# Nanobody variants against an MqsR family toxin

The target is a type II toxin-antitoxin system MqsR family toxin from Pseudomonadota.

Target sequence: MPVKRTPHHDLKAIQAKFADVDTLEITSKAARDAQKIGYSLEDIVDVVQALEPGDFIKSETAHNPPNHRLWHDTYNIPCDGLWLYLKFAGETLIDVVLTSFKEV

Starting nanobody, numbered sequentially along the chain: EVQLVESGGGLVQPGGSLRLSCAASGFDFPLYWFHWVRQAPGKGLEWIGRISYRGGTAYAPSLKSLVTISRDNSKNTLYLQMNSLRAEDTATYYCVRRGIGPSYAGMDHWGQGTTVTVSS

All structures and effects on binding here are computed predictions, not measurements.

## 1. Arg98 to Asn

Arg98, in the nanobody's CDR3, forms salt bridges with target Asp43 and Asp80 and lies against Cys79. What does Asn do in its place?

Predicted binding is greatly reduced, and no reliable pose emerges. A short, neutral amide probably cannot replace a positive group that links two carboxylates.

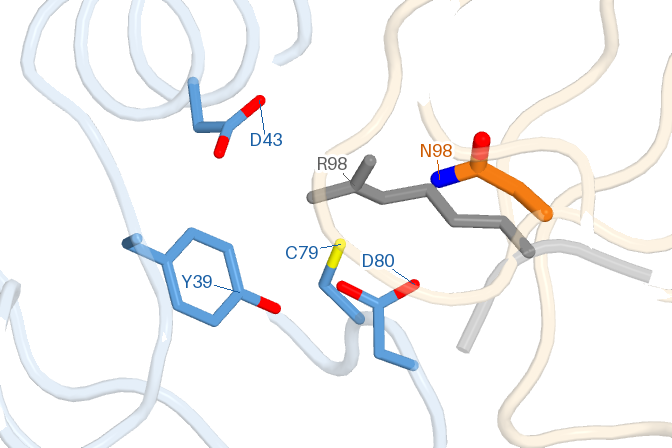
Arg98 (gray) to Asn (orange), with target Tyr39, Asp43, Cys79 and Asp80 in blue. Throughout, dashed lines are the polar contacts of just the one model drawn; some don't hold up in repeat predictions, and the text doesn't count them.

## 2. Gly99 to His

The backbone of CDR3's Gly99 hydrogen-bonds to target Asp80. How does His compare?

The variant ranks lower than the start and cannot be placed confidently on the target. Adding a side chain may disturb the backbone geometry that this bond requires.

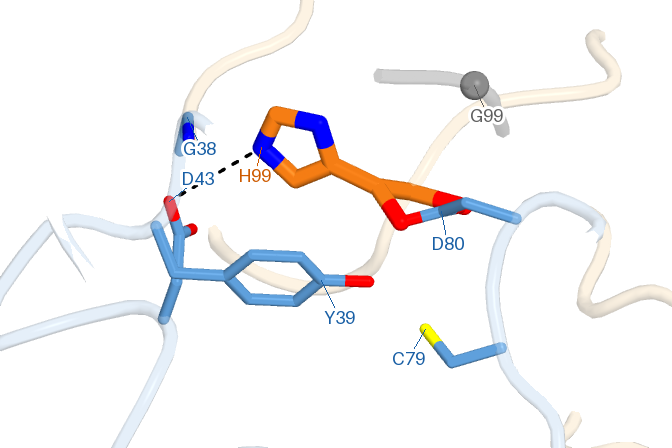
Gly99 to His, near target Tyr39, Asp43 and Asp80.

## 3. Arg54 to Asn

In CDR2, Arg54 makes a salt bridge with target Asp55 and touches target Glu52 and Gly54. What follows from substituting Asn?

Predicted affinity is higher, making this the best design so far. Asn54 loses the salt bridge and only grazes target Glu52, so the contacts do not explain the gain.

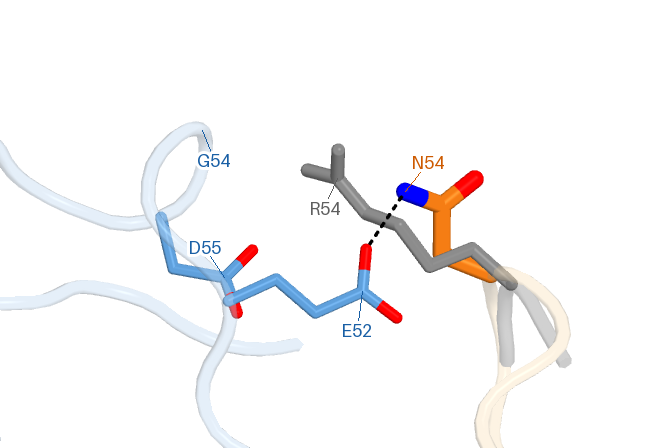
Arg54 to Asn, beside target Glu52, Gly54 and Asp55.

## 4. Arg98 to Ile

What happens when Ile replaces nanobody Arg98, the partner of target Asp43 and Asp80?

The substitution is computed to be strongly unfavorable. The pose becomes uncertain, plausibly because a branched hydrocarbon offers the aspartates neither charge nor hydrogen bonds.

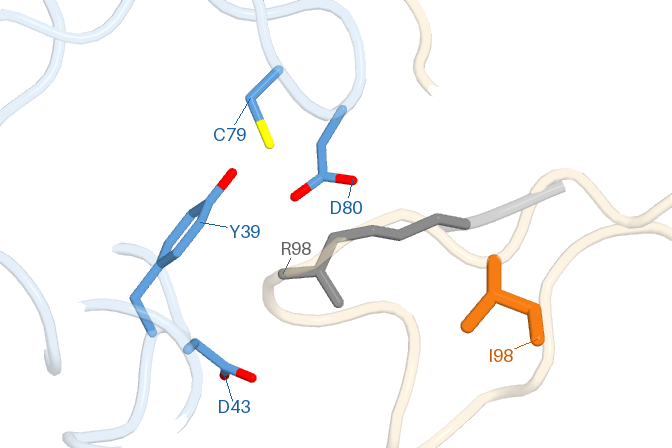
Arg98 to Ile, with target Tyr39, Asp43, Cys79 and Asp80.

## 5. Tyr32 to Lys

Tyr32 of CDR1 rests against target Asp80 and Gly81. How does Lys fare there?

It ranks far lower, with no dependable pose. Although Lys brings a positive charge near an aspartate, its flexible chain probably cannot supply the ring's flat packing surface.

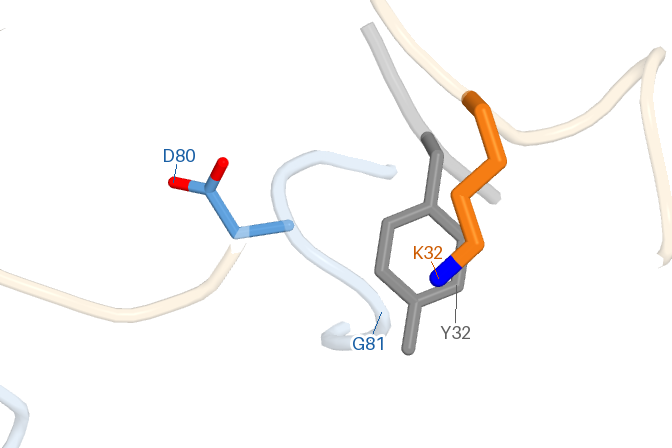
Tyr32 to Lys, beside target Asp80 and Gly81.

## 6. Leu31 to Met

CDR1's Leu31 touches target Pro78, Gly81 and Trp83, and its backbone hydrogen-bonds to those of Asp80 and Gly81. What is the effect of Met?

Predicted binding is greatly improved, and Met31 joins Asn54 in the best design so far. Met keeps the packing partners and adds target Leu82, though of the backbone bonds only that to Gly81 remains in this model. Nanobody Ile100 also gains contact with target Tyr39. The longer, unbranched chain likely adapts better to this hydrophobic patch.

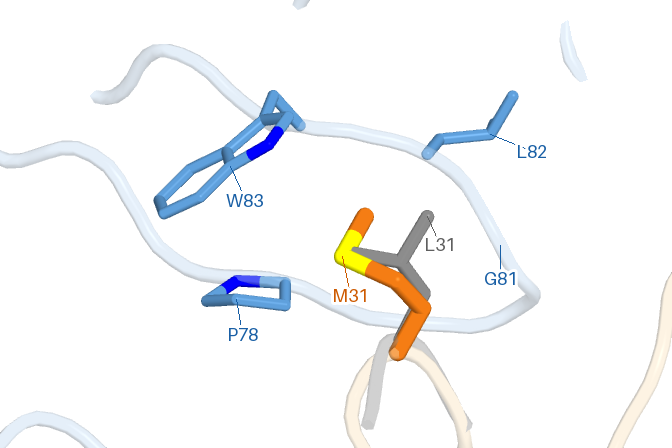
Leu31 to Met, with target Pro78, Gly81, Leu82 and Trp83.

## 7. Gly99 to Arg

Nanobody Gly99 meets target Asp80 through a backbone hydrogen bond. What if it becomes Arg?

Predicted affinity is much lower, and the complex is no longer modelled with confidence. The difficulty of housing a large side chain may outweigh any attraction to the aspartate.

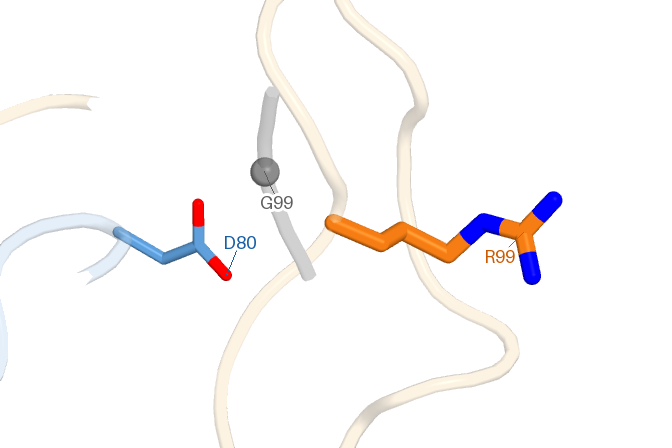
Gly99 to Arg, near target Asp80.

## 8. Gly99 to Leu

How does uncharged Leu perform in place of nanobody Gly99, whose backbone bonds to target Asp80?

This variant ranks far lower. Leu99 makes no consistent target contact, and nanobody Met31, Arg98 and Ile100 lose their packing against target Leu82, Cys79 and Tyr39, respectively. Such scattered losses suggest that the added bulk shifts how the nanobody sits.

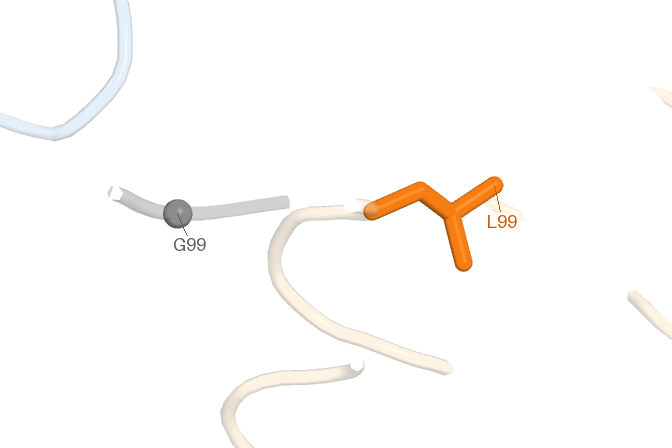
Gly99 to Leu, with the earlier nanobody laid onto the new pose and no target residue close enough to draw.

## 9. Ile100 to Val

Ile100 in CDR3 contacts target Tyr39 and Asp80. What does shortening it to Val do?

Predicted binding is reduced. Val100 touches target Asp80 and Leu82 but not Tyr39, while nanobody Arg98 loses contact with target Cys79. The smaller side chain may support the loop less well.

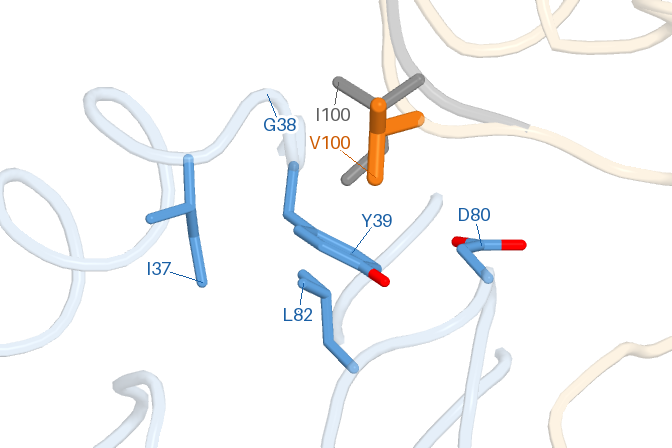
Ile100 to Val, among target Tyr39, Asp80 and Leu82.

## 10. Met31 to Thr

Nanobody Met31 covers target Pro78, Gly81, Leu82 and Trp83, with a backbone bond to Gly81. How does Thr compare?

Thr is computed to be highly unfavorable. It touches only Pro78. Nanobody Arg98 gains a salt bridge to target Asp46 but leaves Cys79, while nanobody Gly99 loses its bond to target Asp80 and nanobody Ile100 parts from target Tyr39. Thr is probably too short and polar to anchor this patch.

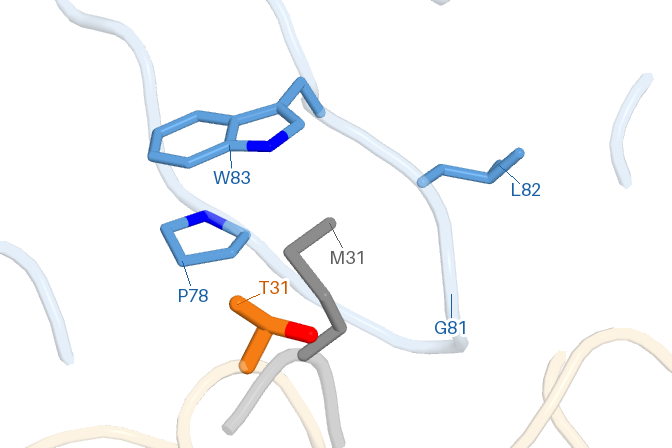
Met31 to Thr, with target Pro78, Gly81, Leu82 and Trp83.

## 11. Tyr32 to Phe

Nanobody Tyr32 lies against target Asp80 and Gly81. What happens with Phe, which lacks its hydroxyl?

Predicted binding is essentially unchanged, and Tyr32 stays. Phe keeps both contacts, suggesting that the ring does the work and the hydroxyl adds little.

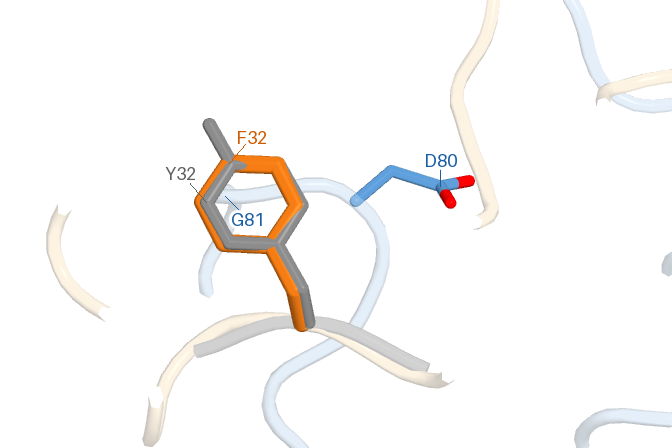
Tyr32 to Phe, beside target Asp80 and Gly81.

## 12. Tyr32 to Thr

What if nanobody Tyr32, against target Asp80 and Gly81, becomes Thr, which has a hydroxyl but no ring?

The variant ranks much lower and yields no trustworthy pose. Taken with Lys and Phe, this points to a need for an aromatic surface.

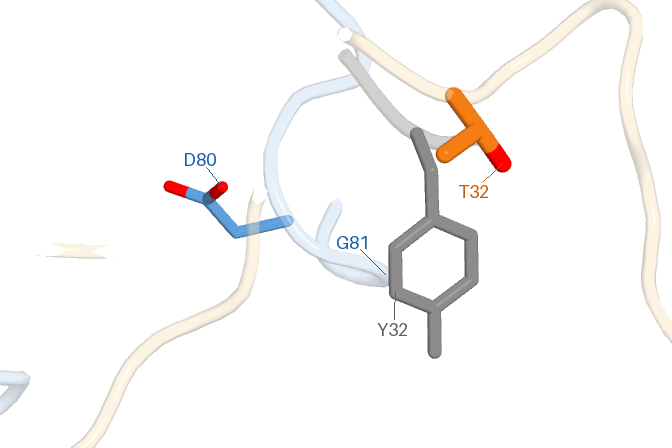
Tyr32 to Thr, beside target Asp80 and Gly81.

## 13. Met31 to Trp

Nanobody Met31 spans target Pro78, Gly81, Leu82 and Trp83. How does the larger Trp fare?

Predicted affinity is far lower. Trp31 retains only Pro78 and Trp83, without the backbone bond to Gly81. Nanobody Tyr32 loses target Asp80, although nanobody Trp33 gains target Ile77. The rigid indole may hold the loop's backbone away, so shape seems to matter alongside hydrophobicity.

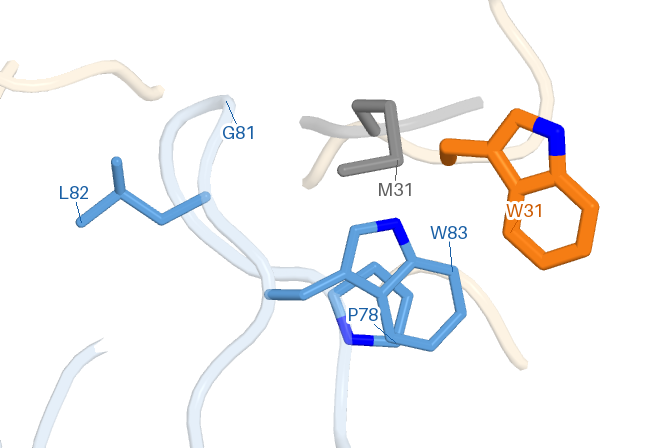
Met31 to Trp, with target Pro78, Gly81, Leu82 and Trp83.

## 14. Ile100 to Met

Nanobody Ile100 touches target Tyr39 and Asp80. What does Met change?

The variant ranks about level, so Ile100 is kept. Met100 contacts target Asp80 and Leu82, as Val does. Losing Tyr39 is therefore unlikely to explain Val's result alone, and side-chain size may matter more.

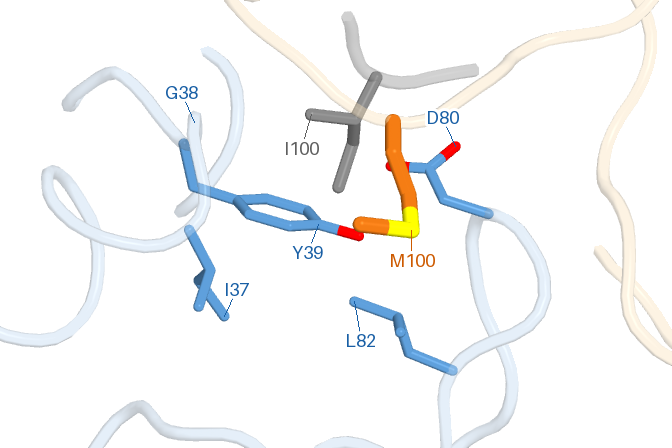
Ile100 to Met, among target Tyr39, Asp80 and Leu82.

## 15. Gly56 to Asn

Gly56 in CDR2 has no consistent contact with the target. What is the effect of Asn?

The substitution is computed to be favorable, and the best design so far now carries Met31, Asn54 and Asn56. The new residue rests against target Ala50 and Glu52 and hydrogen-bonds to Glu52, while nanobody Trp33 gains target Ile77. The small amide probably helps by extending the interface to a polar partner.

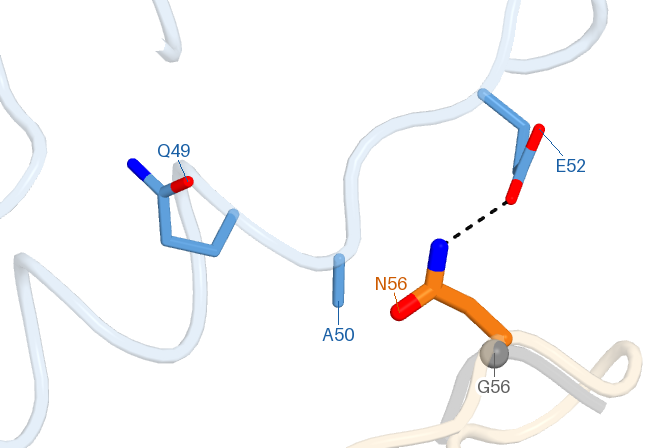
Gly56 to Asn, near target Gln49, Ala50 and Glu52.

## 16. Arg98 to Tyr

Nanobody Arg98 pairs with target Asp43 and Asp80 and touches Cys79. How does Tyr do there?

Predicted binding is sharply reduced, with no reliable placement on the target. Tyr has length and a hydrogen-bond donor, but these apparently cannot stand in for Arg's charged group.

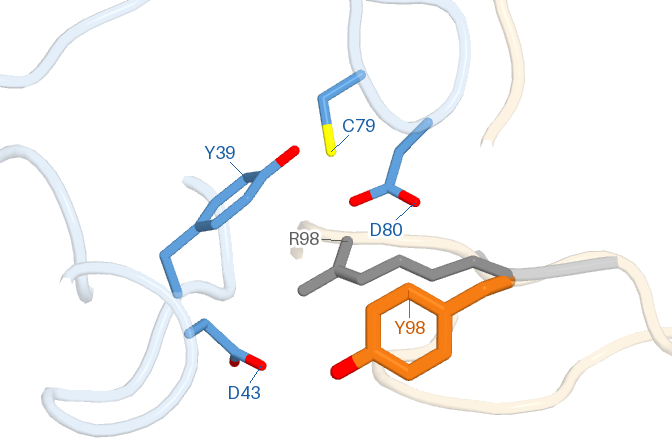
Arg98 to Tyr, laid onto the earlier design's pose, with target Asp43, Cys79 and Asp80.

## 17. Arg98 to Glu

What follows if Glu replaces nanobody Arg98, which bridges target Asp43 and Asp80?

The variant ranks far lower, and its pose is uncertain. Glu probably repels the aspartates, though the neutral substitutions suggest that losing Arg is costly enough by itself.

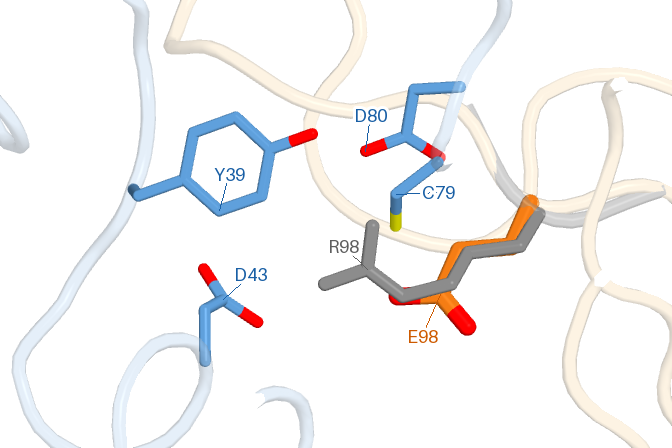
Arg98 to Glu, laid onto the earlier design's pose, with target Asp43, Cys79 and Asp80.

## 18. Gly99 to Lys

Nanobody Gly99 hydrogen-bonds through its backbone to target Asp80. How does Lys compare?

Lys is computed to be strongly unfavorable. It only brushes Asp80, without the hydrogen bond, and nanobody Trp33 loses target Ile77. Since His, Arg and Leu also rank lower, the position likely depends on glycine's small size or backbone freedom.

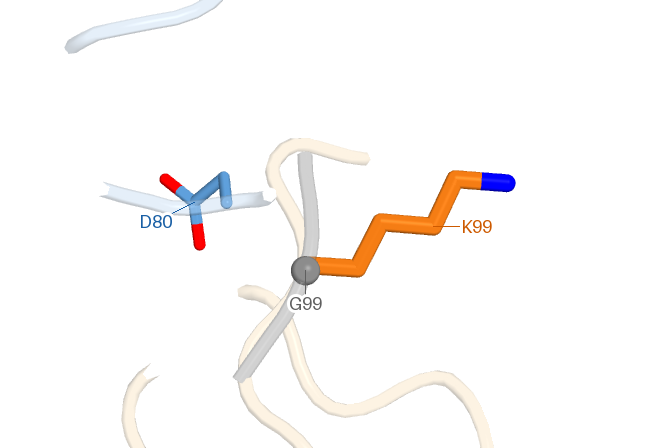
Gly99 to Lys, near target Asp80.

## 19. Ile100 to Leu

In the best design so far, Ile100 touches target Tyr39, Asp80 and Leu82. What does its isomer Leu do?

Predicted affinity is about the same, and Ile100 remains. Leu keeps all three contacts, suggesting that branching matters little at this size.

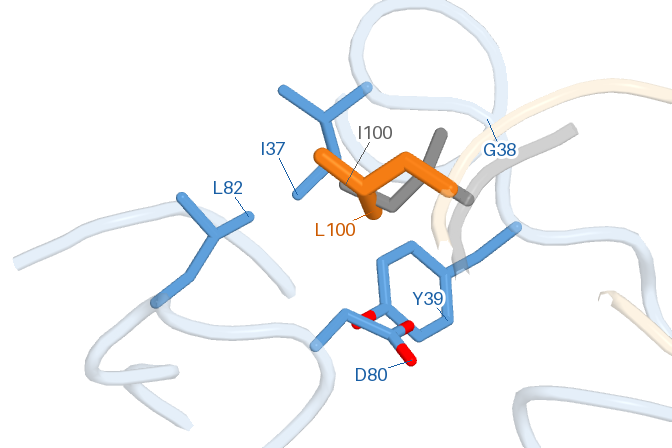
Ile100 to Leu, among target Tyr39, Asp80 and Leu82.

## What this target wants from a binder

The best design overall combines Leu31 to Met, Arg54 to Asn and Gly56 to Asn. It ranks far higher than the start, with a confidently predicted interface.

Final sequence: EVQLVESGGGLVQPGGSLRLSCAASGFDFPMYWFHWVRQAPGKGLEWIGRISYNGNTAYAPSLKSLVTISRDNSKNTLYLQMNSLRAEDTATYYCVRRGIGPSYAGMDHWGQGTTVTVSS

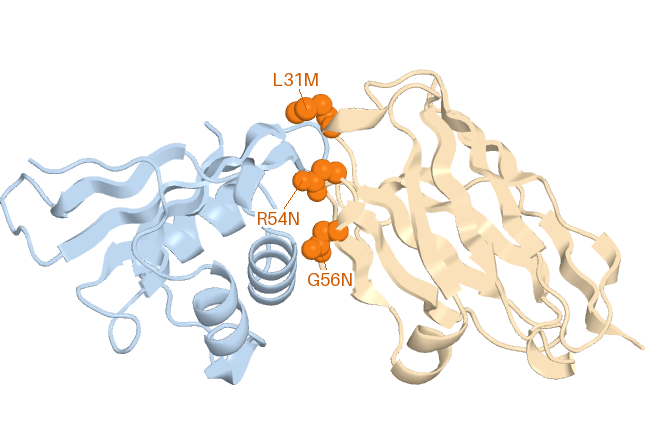
The final complex, with the target pale blue, the nanobody pale orange and the side chains that differ from the start as orange spheres.

The predictions favor a nanobody that grips the target from Pro78 to Trp83 with both CDR1 and CDR3. In CDR3, they favor Arg98 to bridge target Asp43 and Asp80, Gly99 for its backbone bond to Asp80, and a hydrophobic Ile, Leu or Met at 100. In CDR1, they favor flexible, hydrophobic Met at 31 and an aromatic Tyr or Phe at 32.

In CDR2, Asn is preferred to Gly at 56, where it bonds to target Glu52, and to Arg at 54, for reasons the contacts leave open. Nanobody Trp33 lies against target Val47, Ala50 and Cys79, nanobody Arg50 pairs with target Asp46, and nanobody Tyr53 bonds to target Asp55, but no variant tests these three.

The predictions disfavor replacing Arg98, adding a side chain at 99, removing the ring at 32, shrinking position 100 to Val, and putting either short, polar Thr or bulky Trp at 31. Positive charge near a target aspartate is not enough by itself, as Lys at 32 and Arg or Lys at 99 all rank far lower.